User: I have two sequences to discuss. The target is glycine cleavage system protein H from an Acidobacteriota bacterium, possibly one domain of it: MVRPDVDSCLYIWEWSLSRLIDASTSVSRKDPRQTMAGTGQNESSLRYKRARFIAHFPTNRLYAASHFWLQEQTGGTWRIGFTGFAMRMLGEPVELEFQIRSGSDLERGQMVGWIEGFKAVTDLYAPMSGCFKGANPRLDEDLAAVKARPYGKGWLYEMSGKPGRDCVDASGYAALLDETIDRMTGDEA
The binder is a nanobody, numbered sequentially along the chain shown: QVQLQESGGGLVQPGGSLRLSCAASGFTISDYAMGWFRQAPGKEREFVAASLWFLGLRNYADSVKGRFTISTDNAKNTVYLQMNSLNSGDTAVYYCAAAQGDIEDARKEPGQDYWGQGTQVTVSS

Here is the predicted structure of the unmutated complex.
Amino acid sequence: MVRPDVDSCLYIWEWSLSRLIDASTSVSRKDPRQTMAGTGQNESSLRYKRARFIAHFPTNRLYAASHFWLQEQTGGTWRIGFTGFAMRMLGEPVELEFQIRSGSDLERGQMVGWIEGFKAVTDLYAPMSGCFKGANPRLDEDLAAVKARPYGKGWLYEMSGKPGRDCVDASGYAALLDETIDRMTGDEA
Amino acid sequence: QVQLQESGGGLVQPGGSLRLSCAASGFTISDYAMGWFRQAPGKEREFVAASLWFLGLRNYADSVKGRFTISTDNAKNTVYLQMNSLNSGDTAVYYCAAAQGDIEDARKEPGQDYWGQGTQVTVSS
Repeated sequence: MVRPDVDSCLYIWEWSLSRLIDASTSVSRKDPRQTMAGTGQNESSLRYKRARFIAHFPTNRLYAASHFWLQEQTGGTWRIGFTGFAMRMLGEPVELEFQIRSGSDLERGQMVGWIEGFKAVTDLYAPMSGCFKGANPRLDEDLAAVKARPYGKGWLYEMSGKPGRDCVDASGYAALLDETIDRMTGDEA
Repeated sequence: QVQLQESGGGLVQPGGSLRLSCAASGFTISDYAMGWFRQAPGKEREFVAASLWFLGLRNYADSVKGRFTISTDNAKNTVYLQMNSLNSGDTAVYYCAAAQGDIEDARKEPGQDYWGQGTQVTVSS
């Protein structure tokens, strides 16, 4: 019997939790009709600016401190992708490899593969426990989409599961990025 | 009071392995892009590897990809460079360095906030 503890990526999970413990955010899906009141991107995405970084975060999905987004599909399936911020840090994608098979159980924090961009390489970690459903098949022919359309056709994989309270909305992710960017710029106060 | 202290250098045979350590004091390595540079006799100092731990990012010079691995132990405030399949081109003084910014800034010698004193690695023919 495998232990249910998923602390294998503690630095990401615990670091994120301590930063978001005061932000009481509910794990909820927004009704698209409720978020589309004014057509245009200011109702469907959050504009973010801090120091020299400018970004937009769709409000119709959840975010993890490891810089993944999670968007619910039908049938209890979640689509997982990198944020635009993460892809800016990685640069243009060069290679992507999944090291997990469809149908495999995943524990939160488990490494499922890795991605290399022009600037860096990083590992891909599951943002929740569940079952790996498969990688985005279009990426075999169009890896550039991971950076060019990170919130659309550039999604990485799908999995089943239930996001925990450490998955936050776009405003919660913006707060996480305030801290991240301050570390990068030396603004430690 | 900031110090970076490299250790683990020495003489090694071609094809061999060596692990360098860099113990940091006076700052927290998880807040910085930690990196390794090297300087061979008569050459300019060149980038080897960098790690930006809080973003999970790593970057390597082309000449060391697949042979060298950078890692950190935040509890010991120490960064490592595991060097495998060494060859004579790896003979150099290796320096630990720390920079603020993204992983691209860590590749650039002028952007480093702190430098270690270096440790000699010699790969004998």
Where does the binder sit?

Reply: Mostly on a patch formed by target helix residues Met89, Leu90, Thr180, Arg183 and Met184, the strand residues Glu116 and Ala120 to Asp123, and Lys119 in a loop. In the binder, CDR2 does most of the work. Phe54, Leu55 and Leu57 cover nonpolar surface, while Arg58 pairs with target Asp123. Asp31 in CDR1 pairs with target Arg183, and CDR3 adds contacts through Gly101, Ile103 and Glu104. None of the binders here has been made or tested; structures and binding effects alike are computed predictions.

User: Trial 1 combines four mutations: Asp31 to Asn in CDR1, Phe54 to Tyr and Arg58 to Lys in CDR2, and Gly101 to Val in CDR3. What happens?

Reply: The predicted effect is strongly negative, so the starting design stays the baseline. Asp31 had a salt bridge with target Arg183, Phe54 lay against Thr180, Arg183 and Met184, Arg58 held Val121 and Asp123, and Gly101 shared a backbone hydrogen bond with Met184. The variant has no reliable predicted pose, so its new contacts can't be read. Neutral Asn can't keep the salt bridge, which may contribute, but the four mutations can't be separated.

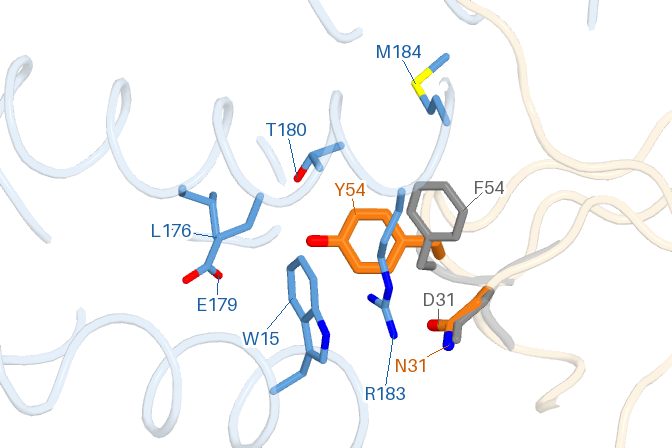
Phe54 to Tyr and Asp31 to Asn, with the old side chains gray, the new ones orange and target residues, including Thr180, Arg183 and Met184, blue. Each close-up shows one of several predicted models, with close polar atoms joined by dashes; the text counts only contacts that most of the models share.

User: Trial 2 is a single mutation in CDR2, Leu57 to Gly. Better or worse?

Reply: It is a poorer predicted binder, and the baseline is unchanged. Leu57 touched target Met89, Leu90, Ala120 and Thr122. Gly has no side chain to cover that mostly nonpolar surface, which probably explains the drop. The model can't place this variant with confidence either.

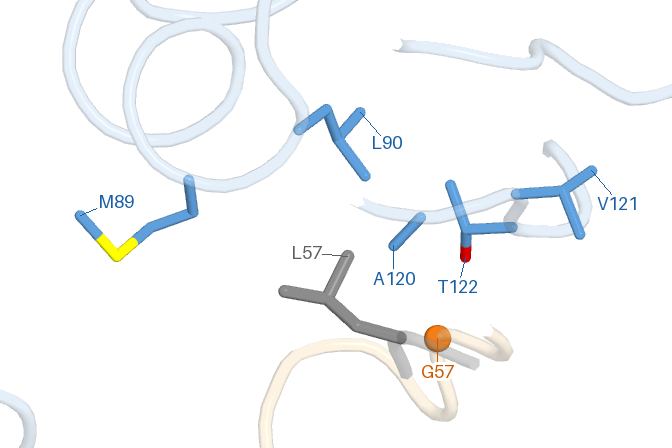
Leu57 to Gly, near target residues Met89, Leu90, Ala120, Val121 and Thr122.

User: Trial 3 changes Ala99 to Met, at a CDR3 position with no steady contact to the target. Does it matter?

Reply: Yes, the model rates it more likely to bind, and Met99 enters the baseline. Met99 itself still has no steady target contact. Instead the predicted pose shifts: binder Trp53 now meets target Thr180, Arg183 and Met184, while Phe54 loses Arg183, Leu55 loses Met89 and Gly56 loses its backbone hydrogen bond to Thr122. With gains and losses both present, the contacts don't fully explain the improvement.

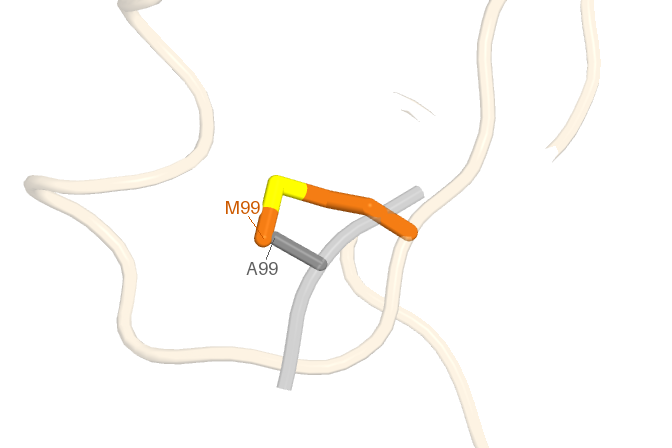
Ala99 to Met in CDR3, with no target residue close enough to be drawn.

User: In trial 4, Phe54 in CDR2 becomes Glu. How does that fare?

Reply: Much worse, by the model; the baseline stands. In the shifted pose, Phe54 lies among target His67, Phe85, Ala86, Met89, Thr180 and Met184. A negative charge is likely a bad match for such a largely nonpolar setting. No dependable pose emerges for Glu54.

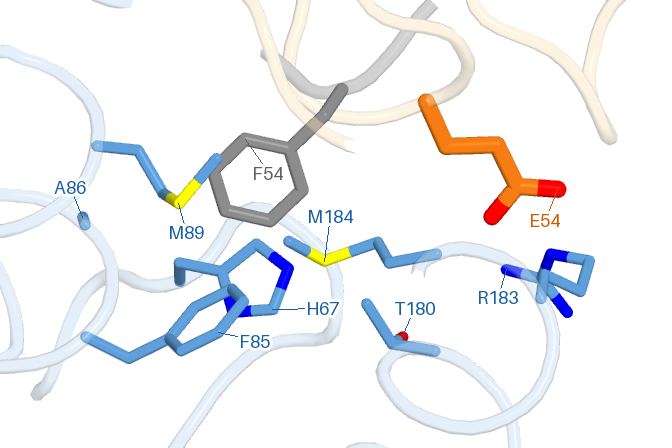
Phe54 to Glu, near target residues His67, Phe85, Ala86, Met89, Thr180, Arg183 and Met184.

User: Trial 5 joins Ser30 to Gly in CDR1, Trp53 to Ser in CDR2 and Glu109 to Pro in CDR3. What is the outcome?

Reply: This is a far poorer predicted binder, so nothing is carried forward. In the baseline, Ser30 makes a backbone hydrogen bond to target Arg183, and Trp53 rests on Thr180, Arg183 and Met184. Glu109 has no steady contact. Small Ser can't cover what Trp covers, yet the trial doesn't show which of the three mutations does the damage, and the variant's own contacts are too uncertain to help.

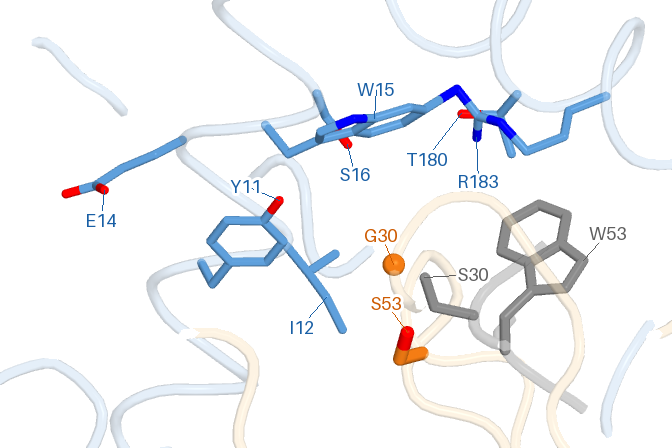
Trp53 to Ser and Ser30 to Gly, near target residues including Tyr11, Trp15, Thr180 and Arg183.

User: Trial 6 takes Tyr32 to Lys in CDR1, Leu55 to Asp in CDR2 and Gly101 to Leu in CDR3. And the prediction?

Reply: Strongly negative again, with the baseline kept. Only Leu55 has steady contacts beforehand: it touches target Ser66, His67, Phe82 and Ala86, and its backbone hydrogen-bonds to Thr122. Charged Asp seems poorly suited to the nonpolar part of that surface. Still, the mutations arrive together, and the model offers no firm pose to tell them apart.

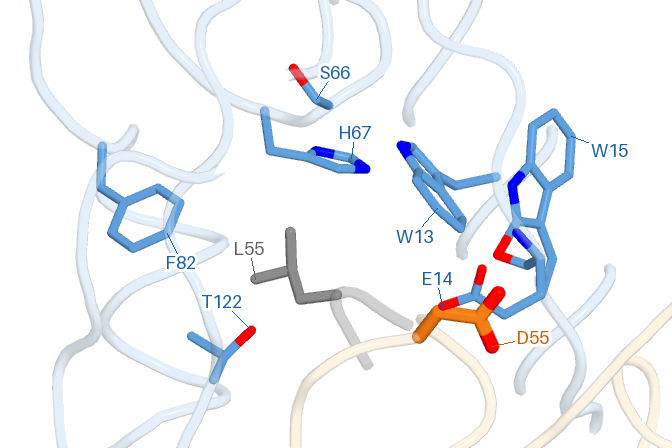
Leu55 to Asp, near target residues including Ser66, His67, Phe82 and Thr122.

User: Trial 7 has four mutations: Ala33 to Val in CDR1, then Gln100 to Arg, Arg107 to Lys and Gly111 to Ser in CDR3. None of the original residues has a steady target contact. Does the set help?

Reply: It does: the set is a better predicted binder, and all four mutations join the baseline. The visible newcomer is Arg100, whose side chain hydrogen-bonds to the backbone of target Arg183 and also touches Gly186. The pose shifts too. Trp53 moves from Thr180 and Arg183 to Ser8 and Tyr11, Phe54 regains Arg183, and Ser30 loses its hydrogen bond there. Arg100's long, polar side chain plausibly helps, but its share can't be isolated.

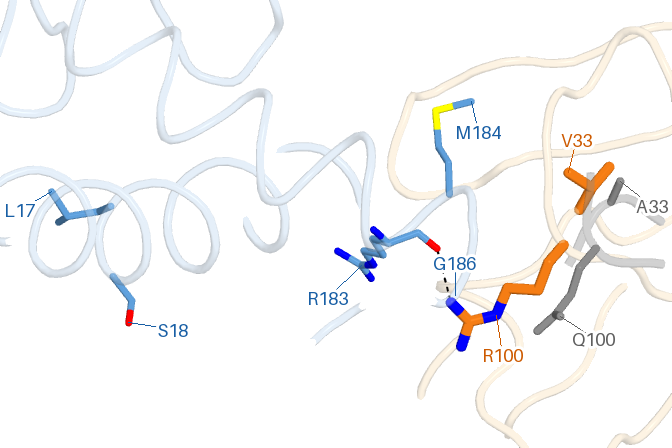
Gln100 to Arg and Ala33 to Val, near target residues Leu17, Ser18, Arg183, Met184 and Gly186.

User: Trial 8 swaps one aromatic for another, Phe54 to Trp in CDR2. Does the site accept it?

Reply: Not according to the model, which finds it far less likely to bind. The baseline keeps Phe54, which here contacts target Arg183 and Met184. Trp is also aromatic but larger, so limited room is a reasonable guess. With no trustworthy pose for Trp54, it remains a guess.

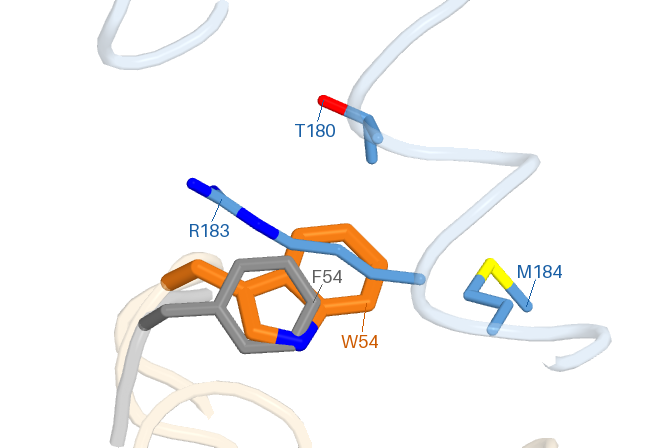
Phe54 to Trp, near target residues Thr180, Arg183 and Met184.

User: Trial 9 brings Trp53 to Arg and Arg58 to Gln in CDR2, plus Gly101 to Leu and Asp102 to Glu in CDR3. How does it rank?

Reply: Far below the baseline, which doesn't change. Before the mutations, Trp53 contacts target Ser8, Tyr11 and Ile12; Arg58 pairs with Asp123 and lies along Val121; Gly101 shares a backbone hydrogen bond with Met184; and Asp102 pairs with Lys119. Neutral Gln can't replace Arg58's salt bridge, one likely cost among four inseparable mutations. The new contacts can't be resolved.

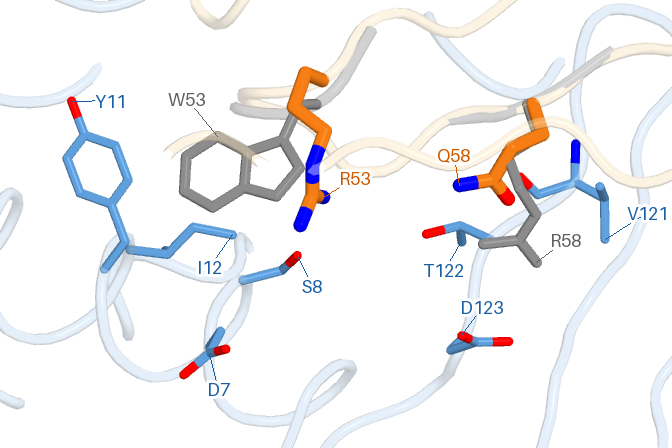
Trp53 to Arg and Arg58 to Gln, near target residues including Ser8, Tyr11, Val121 and Asp123.

User: In trial 10, Val33 goes back to Ala in CDR1, Arg100 goes back to Gln in CDR3, and Leu57 in CDR2 becomes Ile. What does the model say?

Reply: The predicted effect is negative, and large, so Val33, Leu57 and Arg100 all stay. Leu57 touches target Leu90 and Ala120, and Arg100 has its hydrogen bond to the backbone of Arg183. Gln is shorter and uncharged, so losing Arg100 may hurt. Leu and Ile are similar in size and polarity, and the contacts don't reveal how much that swap matters.

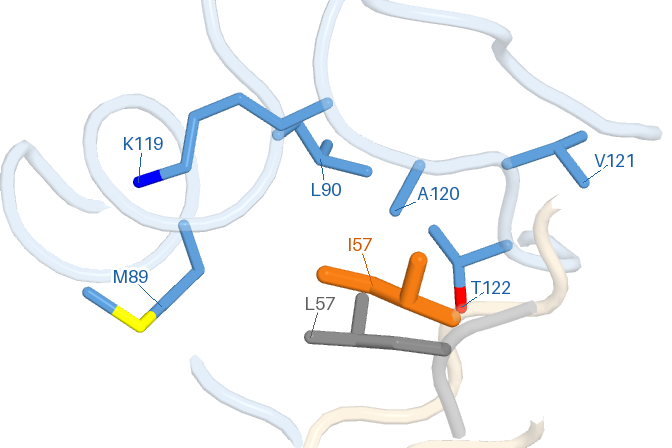
Leu57 to Ile, near target residues Met89, Leu90, Lys119, Ala120, Val121 and Thr122.

User: Trial 11 pairs Trp53 to Ser in CDR2 with Asp102 to Leu and Pro110 to Asp in CDR3. Is that an improvement?

Reply: By the model, yes: this trio is more likely to bind and becomes the baseline. Trp53 gives up target Ser8, Tyr11 and Ile12, and Ser53 makes no steady contact in return. Asp102 gives up its salt bridge with Lys119, but Leu102 now meets Met89 and Met184, and Phe54 gains Thr180. Nonpolar Leu suits those two methionines, a likely benefit, though the trio is only tested together. Asp110 has no steady contact.

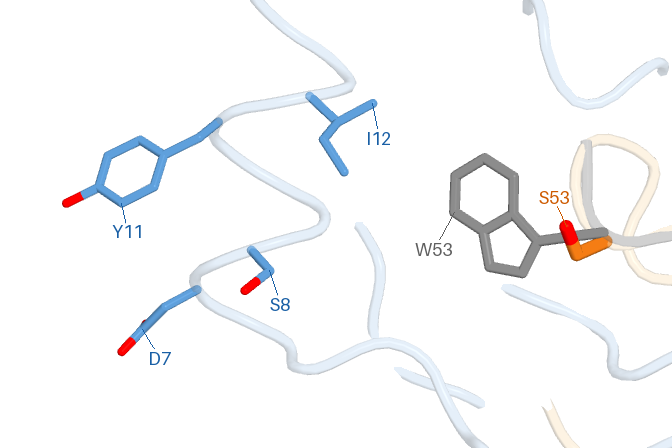
Trp53 to Ser, near target residues Asp7, Ser8, Tyr11 and Ile12.

User: Trial 12 alters Arg58 to Trp in CDR2 and, in CDR3, Arg100 to Asn, Leu102 to Trp and Glu104 to Asp. Where does that land?

Reply: Well behind the baseline, as a much poorer predicted binder. Arg58 holds target Val121 and Asp123, Arg100 reaches Arg183 and Gly186, Leu102 covers Met89 and Met184, and Glu104 pairs with Lys119. Uncharged Trp can't maintain the salt bridge to Asp123, which probably counts against it. The other three mutations may matter as much, and the unsettled pose doesn't say.

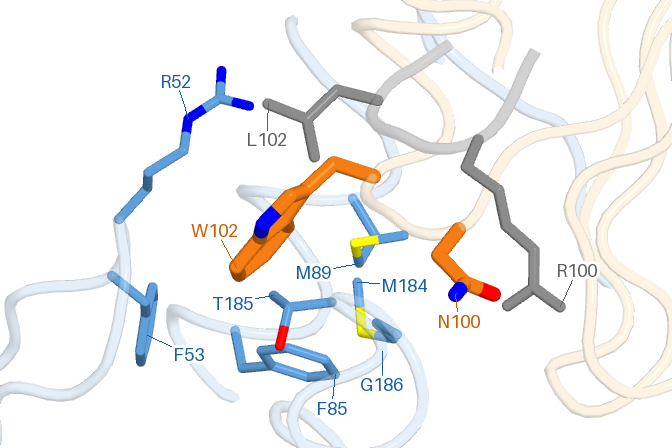
Leu102 to Trp and Arg100 to Asn, near target residues including Phe53, Met89, Met184 and Gly186.

User: Trial 13 tests Gly101 to Leu in CDR3 by itself. What is the effect?

Reply: A large predicted loss from this one mutation; Gly101 remains in the baseline. Its backbone shares a hydrogen bond with the backbone of target Met184. Leu adds a bulky side chain where Gly has none, and that may disturb the close approach. The model finds no convincing pose to confirm it.

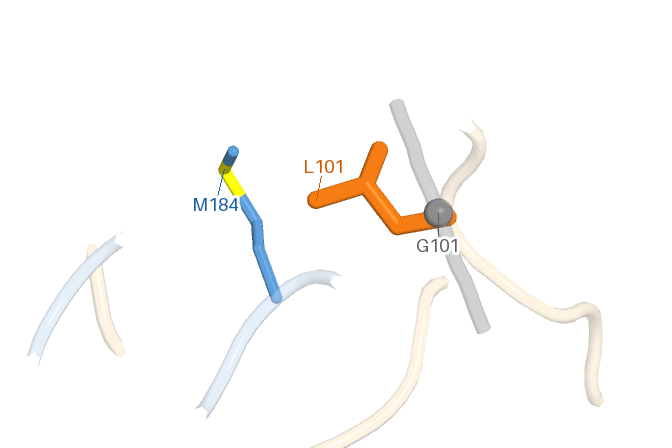
Gly101 to Leu, near target residue Met184.

User: Trial 14 is Leu55 to Tyr in CDR2. Does an aromatic ring work there?

Reply: The model judges it far less likely to bind, and the baseline holds. Leu55 contacts target Met184. Tyr is larger and carries a polar hydroxyl, so either feature could be unwelcome; without a confident placement, the two can't be distinguished.

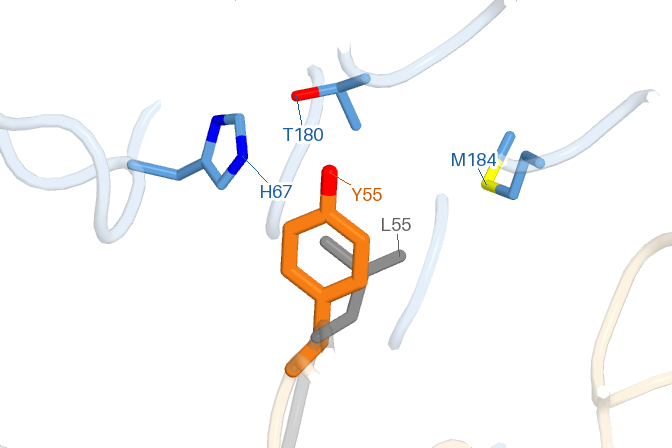
Leu55 to Tyr, near target residues His67, Thr180 and Met184.

User: Trial 15 combines Asp31 to His in CDR1, Phe54 to Tyr and Leu57 to Asn in CDR2, and Gly101 to Ser in CDR3. How does it come out?

Reply: As a far poorer predicted binder, leaving the baseline as it is. Asp31 pairs with target Arg183, Phe54 touches Thr180, Arg183 and Met184, Leu57 touches Ala120, and Gly101 hydrogen-bonds with Met184. His lacks the negative charge that pairs with Arg183, a plausible part of the loss. No single mutation can be blamed.

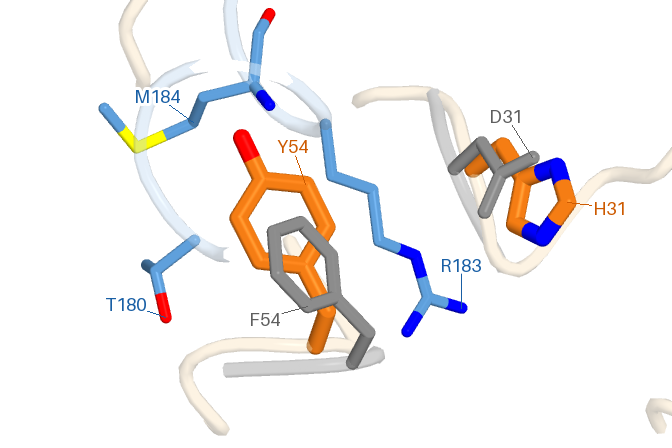
Phe54 to Tyr and Asp31 to His, near target residues Thr180, Arg183 and Met184.

User: So which design is best overall?

Reply: The one from trial 11, a far better predicted binder than the start, although its modelled interface is only moderately confident. It carries Val33, Ser53, Met99, Arg100, Leu102, Lys107, Asp110 and Ser111: QVQLQESGGGLVQPGGSLRLSCAASGFTISDYVMGWFRQAPGKEREFVAASLSFLGLRNYADSVKGRFTISTDNAKNTVYLQMNSLNSGDTAVYYCAAMRGLIEDAKKEDSQDYWGQGTQVTVSS

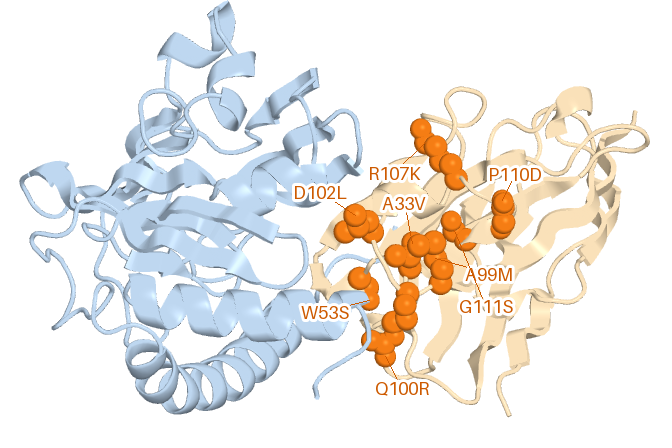
The whole final complex, with the target pale blue, the binder pale orange and the side chains that differ from the start shown as orange spheres.

User: What does this target want from a binder?

Reply: The predictions favor a nonpolar CDR2 centered on Phe54, Leu55 and Leu57. At 54, Glu and Trp each fail alone, and Tyr appears only in losing combinations. At 55, Tyr fails alone and Asp fails in company. At 57, Gly fails alone, while Ile and Asn are tried only alongside other mutations.

Charge should match around that core. Asp31 faces target Arg183, Arg58 faces Asp123, Lys65 faces Glu116 and Glu104 faces Lys119. Every replacement tried at 31, 58 or 104 ranks far worse, but always within a group; Lys65 is never varied.

In CDR3, keep Gly101: Leu fails alone, and Val and Ser fail in groups. Arg100 and Leu102 look useful, Arg for reaching the backbone of Arg183 and Leu for covering Met89 and Met184, though neither is isolated. Position 53 is less clear, since Ser appears in both a losing and a winning set. Met99 helps without steady target contact, so residues behind the interface deserve attention too.

What to avoid, on these predictions, is charge or extra bulk at 54, a missing side chain at 57, and any side chain at 101.